# Reading a nanobody interface, mutation by mutation

The target is a DUF4333 domain-containing protein from Microbacteriaceae, possibly just one domain of it.

Target sequence: MVGRTGRLLAAGVTAVASAAALAGCTVSASAERTVSPPRFEASVADALEQEVGQRPEVDCGTDDVELVEGNTVHCDIGAEGDTTVYDSTVEVRDVDGSRYSVRVEVAEQPKTP

Starting nanobody: QVQLQESGGGLVQAGDSLRLSCTTSGSRFRLYNLGWFRQAPGEEREFGASITISGSTDYADSVKGRFTISRDNAKNTVYLQMNSLKAEDTAVYYCAAAPFFLPPSISGYSYWGQGTQVTVSS

The two are predicted to dock like this:
Amino acid sequence: MVGRTGRLLAAGVTAVASAAALAGCTVSASAERTVSPPRFEASVADALEQEVGQRPEVDCGTDDVELVEGNTVHCDIGAEGDTTVYDSTVEVRDVDGSRYSVRVEVAEQPKTP
Amino acid sequence: QVQLQESGGGLVQAGDSLRLSCTTSGSRFRLYNLGWFRQAPGEEREFGASITISGSTDYADSVKGRFTISRDNAKNTVYLQMNSLKAEDTAVYYCAAAPFFLPPSISGYSYWGQGTQVTVSS
Repeated sequence: MVGRTGRLLAAGVTAVASAAALAGCTVSASAERTVSPPRFEASVADALEQEVGQRPEVDCGTDDVELVEGNTVHCDIGAEGDTTVYDSTVEVRDVDGSRYSVRVEVAEQPKTP
Repeated sequence: QVQLQESGGGLVQAGDSLRLSCTTSGSRFRLYNLGWFRQAPGEEREFGASITISGSTDYADSVKGRFTISRDNAKNTVYLQMNSLKAEDTAVYYCAAAPFFLPPSISGYSYWGQGTQVTVSS
């Protein structure tokens, strides 16, 4: 459902589905650049804080994130002291060396306990 | 951040229905839990109804069964349908918003509209 509100001004999703597939294949040489989970989580938290004025807790797992245009990562979004979390689909966009932006799509339903 | 504008208030008679609307600015509407609160003269502001980003709703006992909150994400609008109005429903009604990751409690609502007056005469 594209109606979710997680998107950012710096991130655009184009009809690059085929480019994303090619990026997955051709940009494998770009495995030269990754970002650590804590840094990626900070990027997601920054983006959401910019959107809603308060900073969430973000958990993107333990794997380094490849800085490849269109790469997606699932991150849990929540608040300190609250057991309710939302899944989000985070897309890496605007990759330029080690710089990038994120597009965050937040699931409409919370994850089940 | 998000700005909220209520409309639809007015003077009605007991037993009537009224629908309030609250429009928001921008595409960020979908990231907010929304609520309606009300404040009668000389009283503290009180919870009326809430709706989460998932569509889950909650109501104060005093309005349950008579009021219905809904949201239309395509229109960036939250509604309060008020049926079977009573004189005791007379108040200024406020639309409020909280980030989706905070509990839908009064302390989490950081953004408030200016309010719209609802007056129910007998």

The site on the target combines helical residues (L48, E51, V52), strand residues (including I77, Y86 and V106) and loops around Q54 and Q109. All three of the nanobody's binding loops, CDR1 to CDR3, reach it. Numbering runs sequentially along each chain, without an antibody scheme.

Nothing here is measured in a lab: every structure and outcome is computed. Each design mutates the best nanobody so far, the working design, and is compared with it.

## S54N

What does an amide do at this CDR2 position?

Prediction: The modelled interaction gets weaker. Serine rests against the target's Q109, while asparagine adds a hydrogen bond to it and touches E108. These gains don't explain the decline.

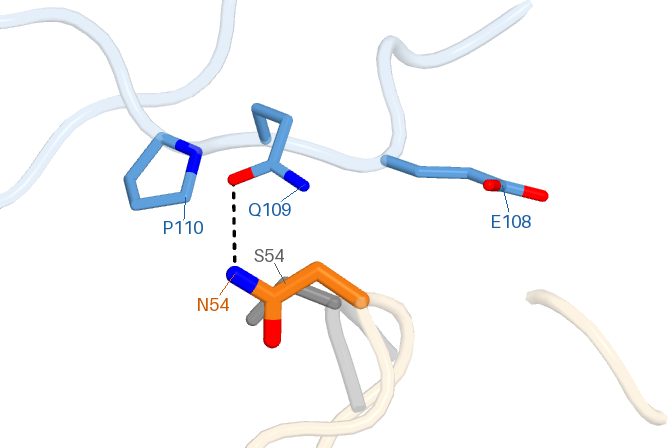
S54N near the target's E108, Q109 and P110, with the old side chain gray, the new one orange and target residues blue. In every panel, a dashed line is a polar contact in that particular model; a bond that most other predictions lack is treated as absent in the text.

## Y32M+Y111E

What happens when tyrosines in CDR1 and CDR3 are both replaced?

Prediction: Binding is expected to stay about the same. Methionine still meets the target's V52, but the tyrosines' hydrogen bonds to the E51 and V52 backbone disappear, and glutamate finds no lasting partner. Those bonds seem dispensable here.

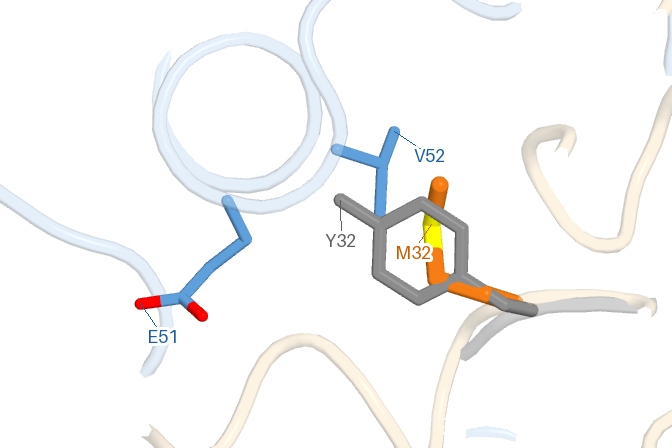
Y32M beside the target's E51 and V52.

## I53F

How does an aromatic ring fare in CDR2?

Prediction: It is predicted to impair binding. Isoleucine leans on the target's Y86, and phenylalanine also reaches V106 and E108. Elsewhere, the nanobody's R30 gains a salt bridge to target E51, and its Y32 replaces Y111 in bonding to the target's V52 backbone. The bulkier ring may disturb the fit.

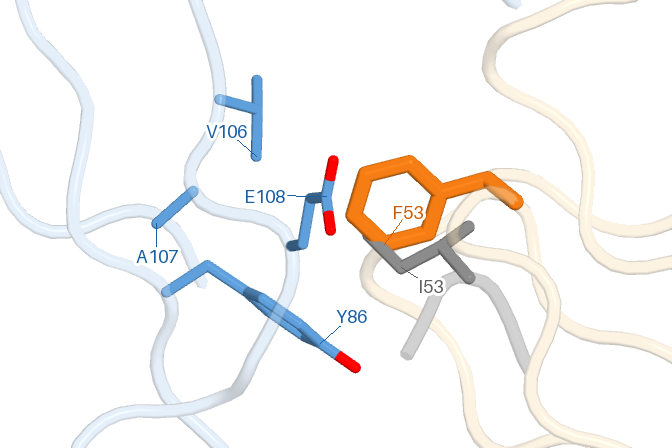
I53F with the target's Y86, V106 and E108.

## R30F

What if a CDR1 arginine becomes hydrophobic?

Prediction: The mutation is predicted to be tolerated. Arginine has no consistent partner, whereas phenylalanine touches the target's L9. Meanwhile the nanobody's L31 loses target E51, so the changes may cancel.

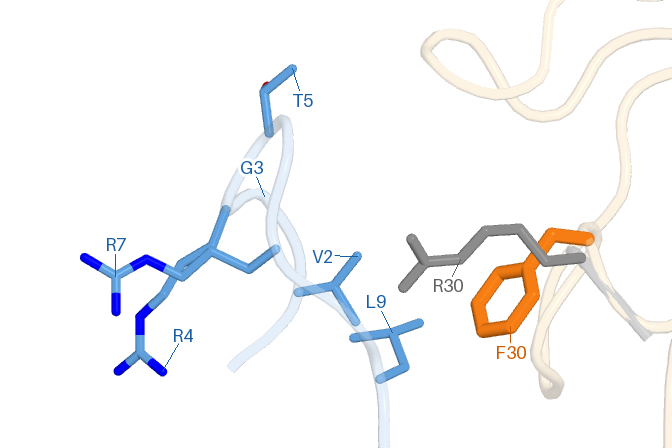
R30F near the target's N-terminal residues, including R7 and L9.

## S54D

What does a negative charge do in CDR2?

Prediction: It is predicted to be harmless, with no gain. Aspartate keeps serine's contact with the target's Q109, and the nanobody's R30 picks up a hydrogen bond to the target's V106 backbone. Aspartate and asparagine are similar in size, so bulk alone cannot explain their different outcomes.

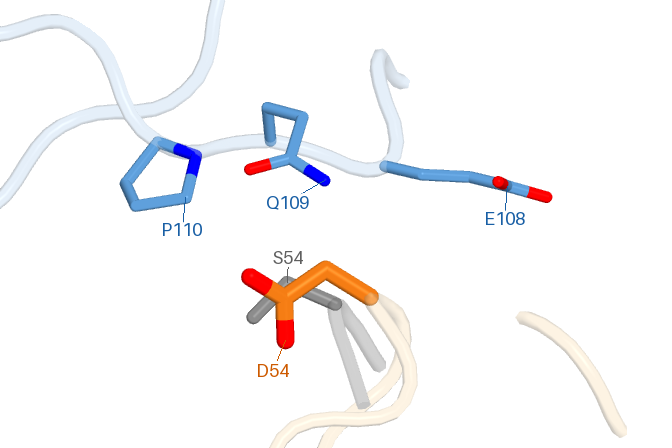
S54D near the target's E108, Q109 and P110.

## R30K+L31S

How do lysine and serine fare side by side in CDR1?

Prediction: The modelled interaction gets much weaker. Lysine, like arginine, has no stable contact. Leucine covers the target's E51, V52 and V106, but serine only grazes V52, and the nanobody's F100 loses target L48. Lost hydrophobic packing is the likely cause, though neither mutation is isolated.

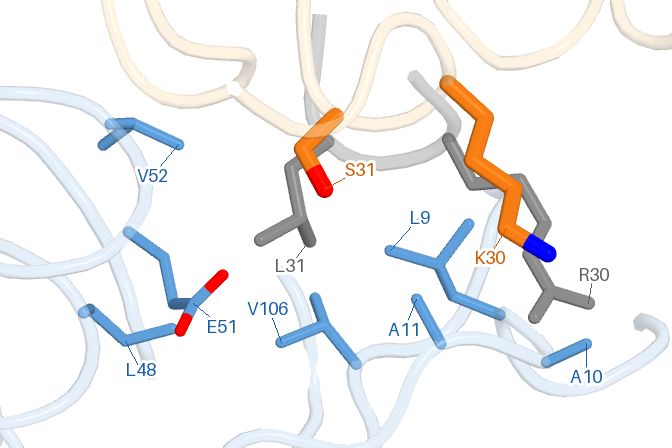
R30K+L31S with target residues including L48, E51, V52 and V106.

## F101N+Y111F

What follows from changing two CDR3 aromatics?

Prediction: The pair is predicted to be severely damaging. F101 normally spans the target's V52, Q54, R55, P56, I77 and G78, and Y111 bonds to the V52 backbone. The variant has no reliable placement. Small, polar asparagine probably cannot replace the ring, but Y111F may contribute.

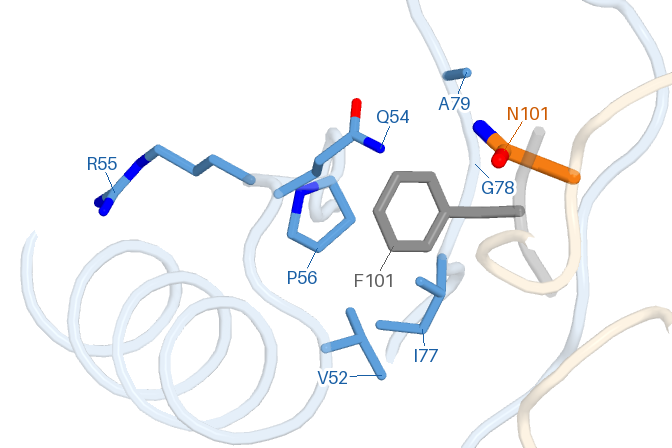
F101N overlaid on the working design's pose, near the target's V52, P56 and I77.

## R28P+S105R

What about proline in CDR1 with arginine in CDR3?

Prediction: The pair is predicted to be advantageous and becomes the working design. Proline trades arginine's salt bridge with the target's E51 for packing against it, while the nanobody's L31 loses that contact. Nanobody position 105 has no steady partner before or after. Proline may stiffen CDR1 usefully, but the credit cannot be divided.

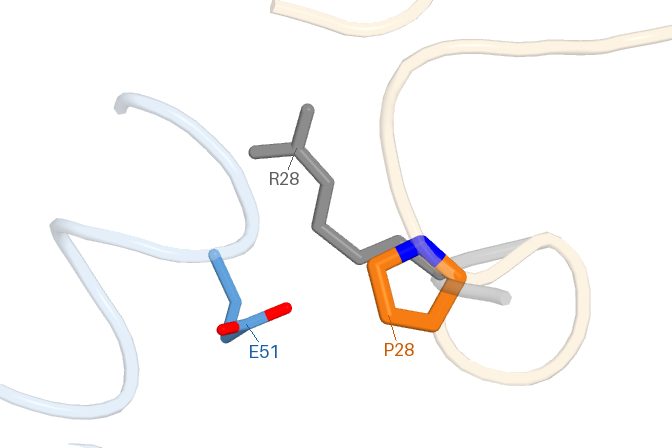
R28P beside the target's E51, with the earlier nanobody overlaid on the new pose.

## S27Y

How does a larger CDR1 residue sit against the helix?

Prediction: The modelled interaction gets weaker. Serine hydrogen-bonds to the target's E51 backbone, and tyrosine instead lies across E51, V52 and G53. The nanobody's Y32 gains a bond to the target's V52 backbone, but its F100 loses target L48. A small hydrogen-bond donor seems to fit better.

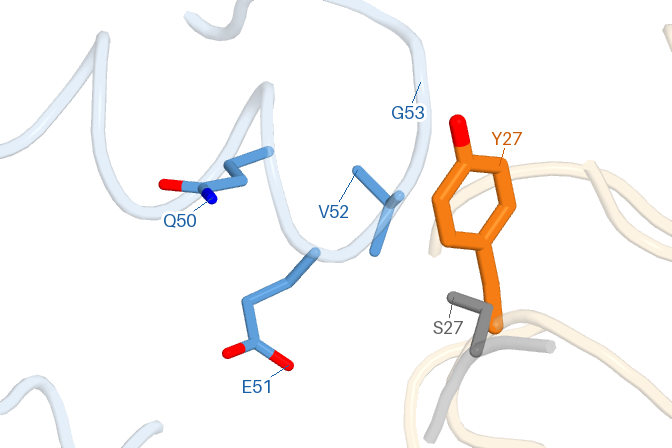
S27Y along the target's Q50, E51, V52 and G53.

## F100I

What happens when a CDR3 ring becomes a branched chain?

Prediction: This is predicted to be very harmful. Phenylalanine nestles among the target's L48, I77, Y86 and V106, whereas the isoleucine variant cannot be placed with confidence. Hydrophobicity alone appears insufficient, so the ring's size and shape probably matter.

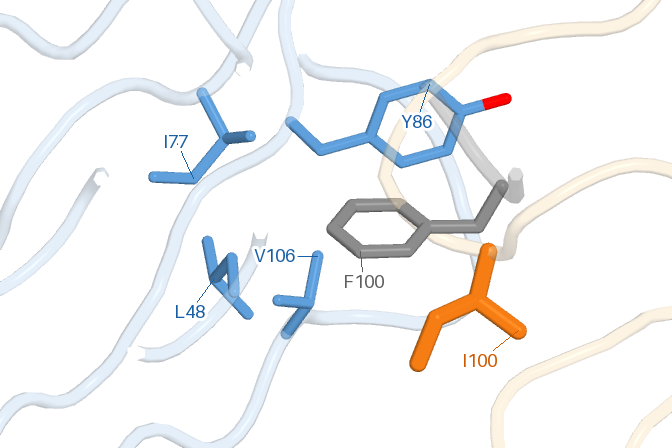
F100I with the target's L48, I77, Y86 and V106.

## P28K+F101L

How do lysine in CDR1 and leucine in CDR3 combine?

Prediction: They are predicted to impair binding sharply. Proline's packing on the target's E51 and phenylalanine's broad contact from V52 to G78 give way to an uncertain pose. Leucine may be too small, although losing proline could also matter.

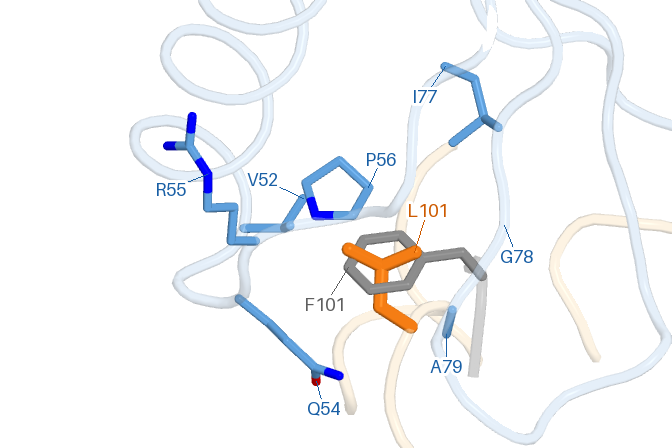
F101L near the target's V52, Q54, P56 and I77.

## L31M+F101W

What about a flexible CDR1 side chain and a larger CDR3 ring?

Prediction: The modelled interaction gets weaker. Methionine touches the target's V52, as leucine does. Tryptophan keeps phenylalanine's partners and adds target L48 and A79, but the nanobody's F100 loses L48. The larger ring may crowd its neighbour, though methionine's role is unresolved.

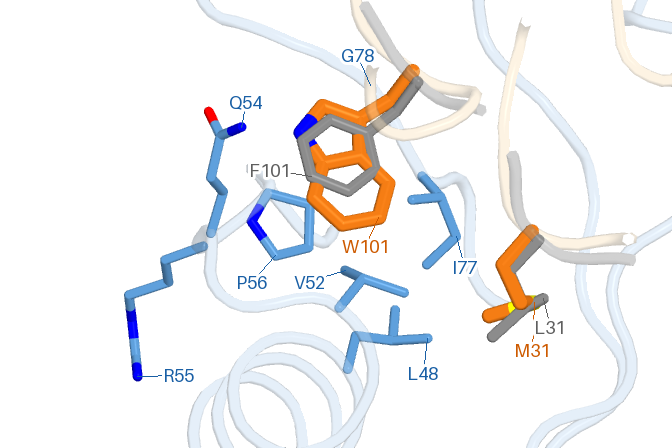
L31M+F101W with target residues including L48, V52, P56 and I77.

## P28H

How does histidine compare with proline in CDR1?

Prediction: It is predicted to be harmful. Histidine keeps proline's packing on the target's E51 and adds a hydrogen bond, but the nanobody's S27 loses its bond to that residue's backbone. Proline may hold the loop in a shape that positions S27.

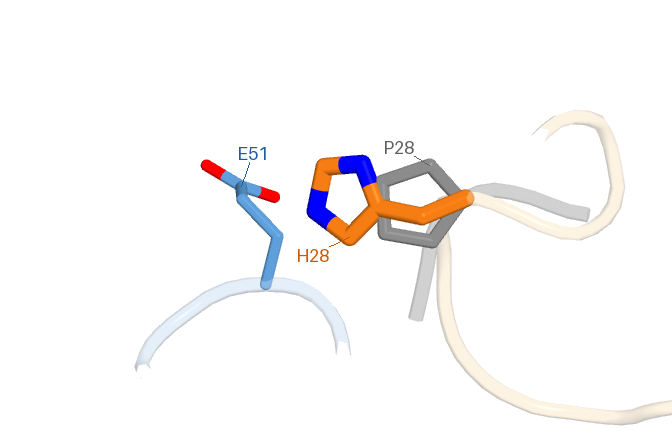
P28H beside the target's E51.

## I53T+S54I

What if the polar and hydrophobic residues in CDR2 change places?

Prediction: Modelled binding falls steeply. Threonine gives up isoleucine's contact with the target's Y86 and only brushes E108. The new isoleucine meets target E108 and Q109, without the backbone bond to R4 seen with serine. Uncovering Y86 or pressing a hydrophobe against polar residues could each be costly.

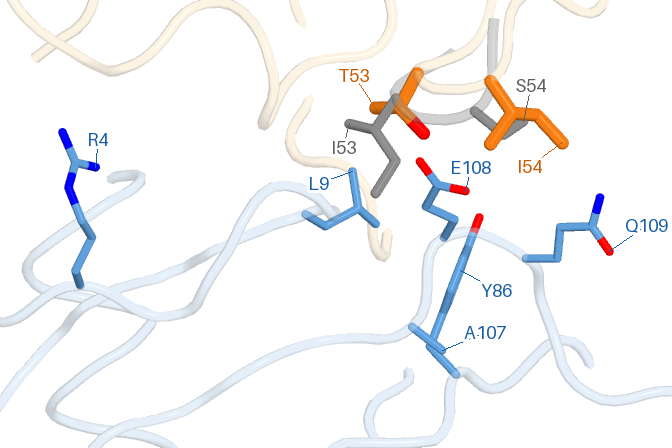
I53T+S54I with target residues including R4, Y86, E108 and Q109.

## Y32F

What does removing a hydroxyl do in CDR1?

Prediction: It is predicted to improve binding, and this becomes the working design. By now Y32 simply packs against the target's V52, as phenylalanine also does. The nanobody's L31 regains target E51, and its Y111 adds packing on V52. Shedding an unpaired hydroxyl may let these side chains settle more snugly.

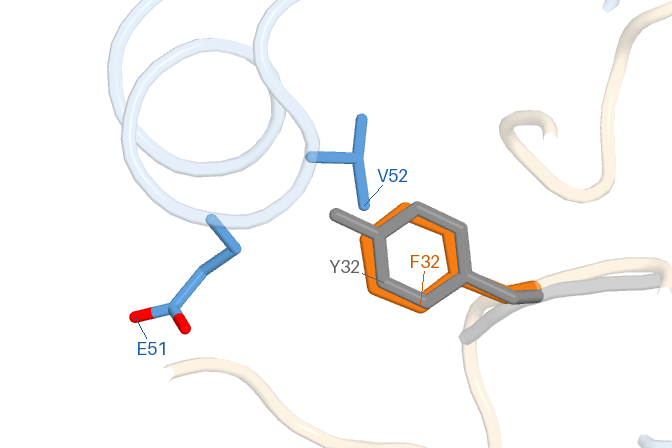
Y32F beside the target's E51 and V52.

## L31S+F101H

How do polar replacements in CDR1 and CDR3 fare together?

Prediction: They are predicted to be highly damaging. Leucine covers the target's E51, V52 and V106, and phenylalanine covers the patch around P56 and I77. With both replaced, no trustworthy pose emerges. Both positions probably need hydrophobic bulk, but their effects cannot be separated.

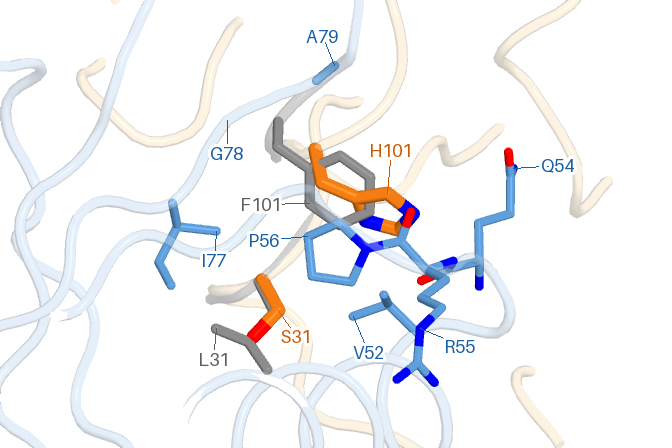
L31S+F101H overlaid on the working design's pose, near the target's V52, P56 and I77.

## F100S

What does a small polar residue do at CDR3 position 100?

Prediction: The modelled interaction gets far weaker. Phenylalanine's packing on the target's L48, I77, Y86 and V106 is replaced by a backbone hydrogen bond to Y86. The nanobody shifts: its R30 gains a salt bridge to target E105, while CDR2 loses target Y86 and Q109. As with F100I, this suggests the ring anchors the pose.

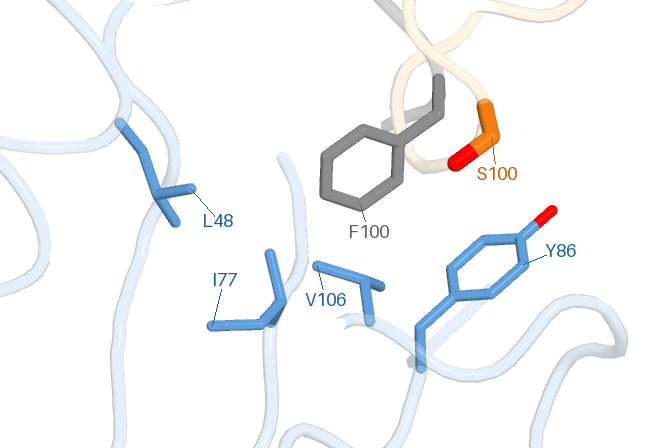
F100S with the target's L48, I77, Y86 and V106.

## L34M

What about exchanging one CDR1 hydrophobe for another?

Prediction: The mutation is predicted to be harmless but is not kept. Neither side chain makes lasting contact with the target, which probably explains why little changes.

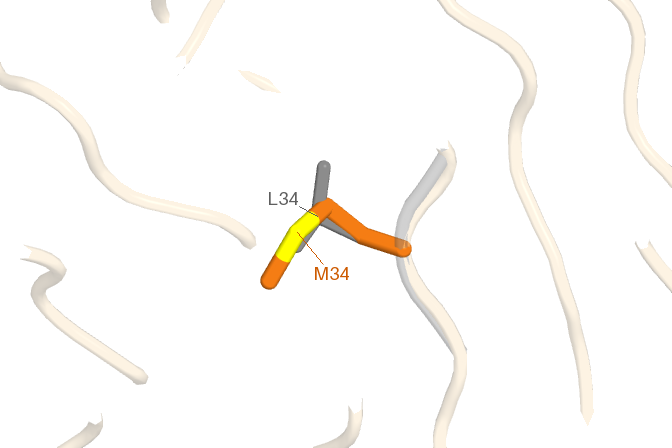
L34M with the earlier nanobody overlaid on the new pose and no target residue close enough to draw.

## The final design

The best design carries R28P+Y32F+S105R. It is predicted to bind better than the starting nanobody, with a confidently modelled interface.

Final nanobody: QVQLQESGGGLVQAGDSLRLSCTTSGSPFRLFNLGWFRQAPGEEREFGASITISGSTDYADSVKGRFTISRDNAKNTVYLQMNSLKAEDTAVYYCAAAPFFLPPRISGYSYWGQGTQVTVSS

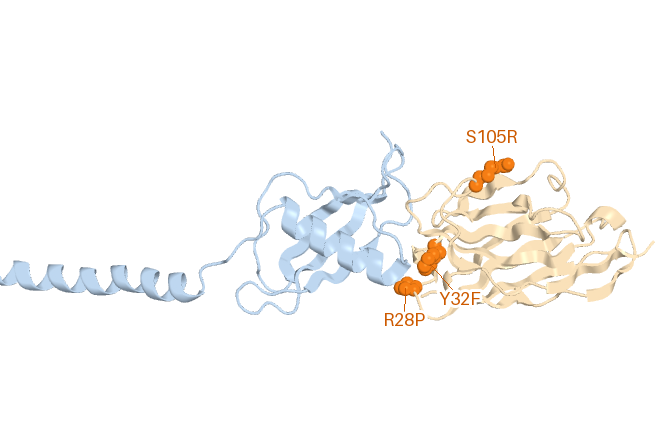
The final complex, with the target pale blue, the nanobody pale orange and the mutated side chains as orange spheres.

## What this target wants

The predictions favor two phenylalanines in CDR3: F100 against the target's L48, I77, Y86 and V106, and F101 across its V52, P56 and I77. The evidence for F100 is direct, whereas F101 only changes alongside other mutations.

Along the target's E51 and V52, they favor a small hydrogen-bonding S27, a compact P28 and hydrophobic L31 and F32 in CDR1. In CDR2, they favor I53 against target Y86, and serine or aspartate at nanobody position 54. Nanobody positions 30 and 34 appear more forgiving, and the contribution of its R105 is unresolved.

The models argue against shrinking either CDR3 ring, making the nanobody's L31 polar, or putting large aromatics at its positions 27 and 53. Extra contacts alone are a poor guide, since several designs gain them and are still predicted to bind less well.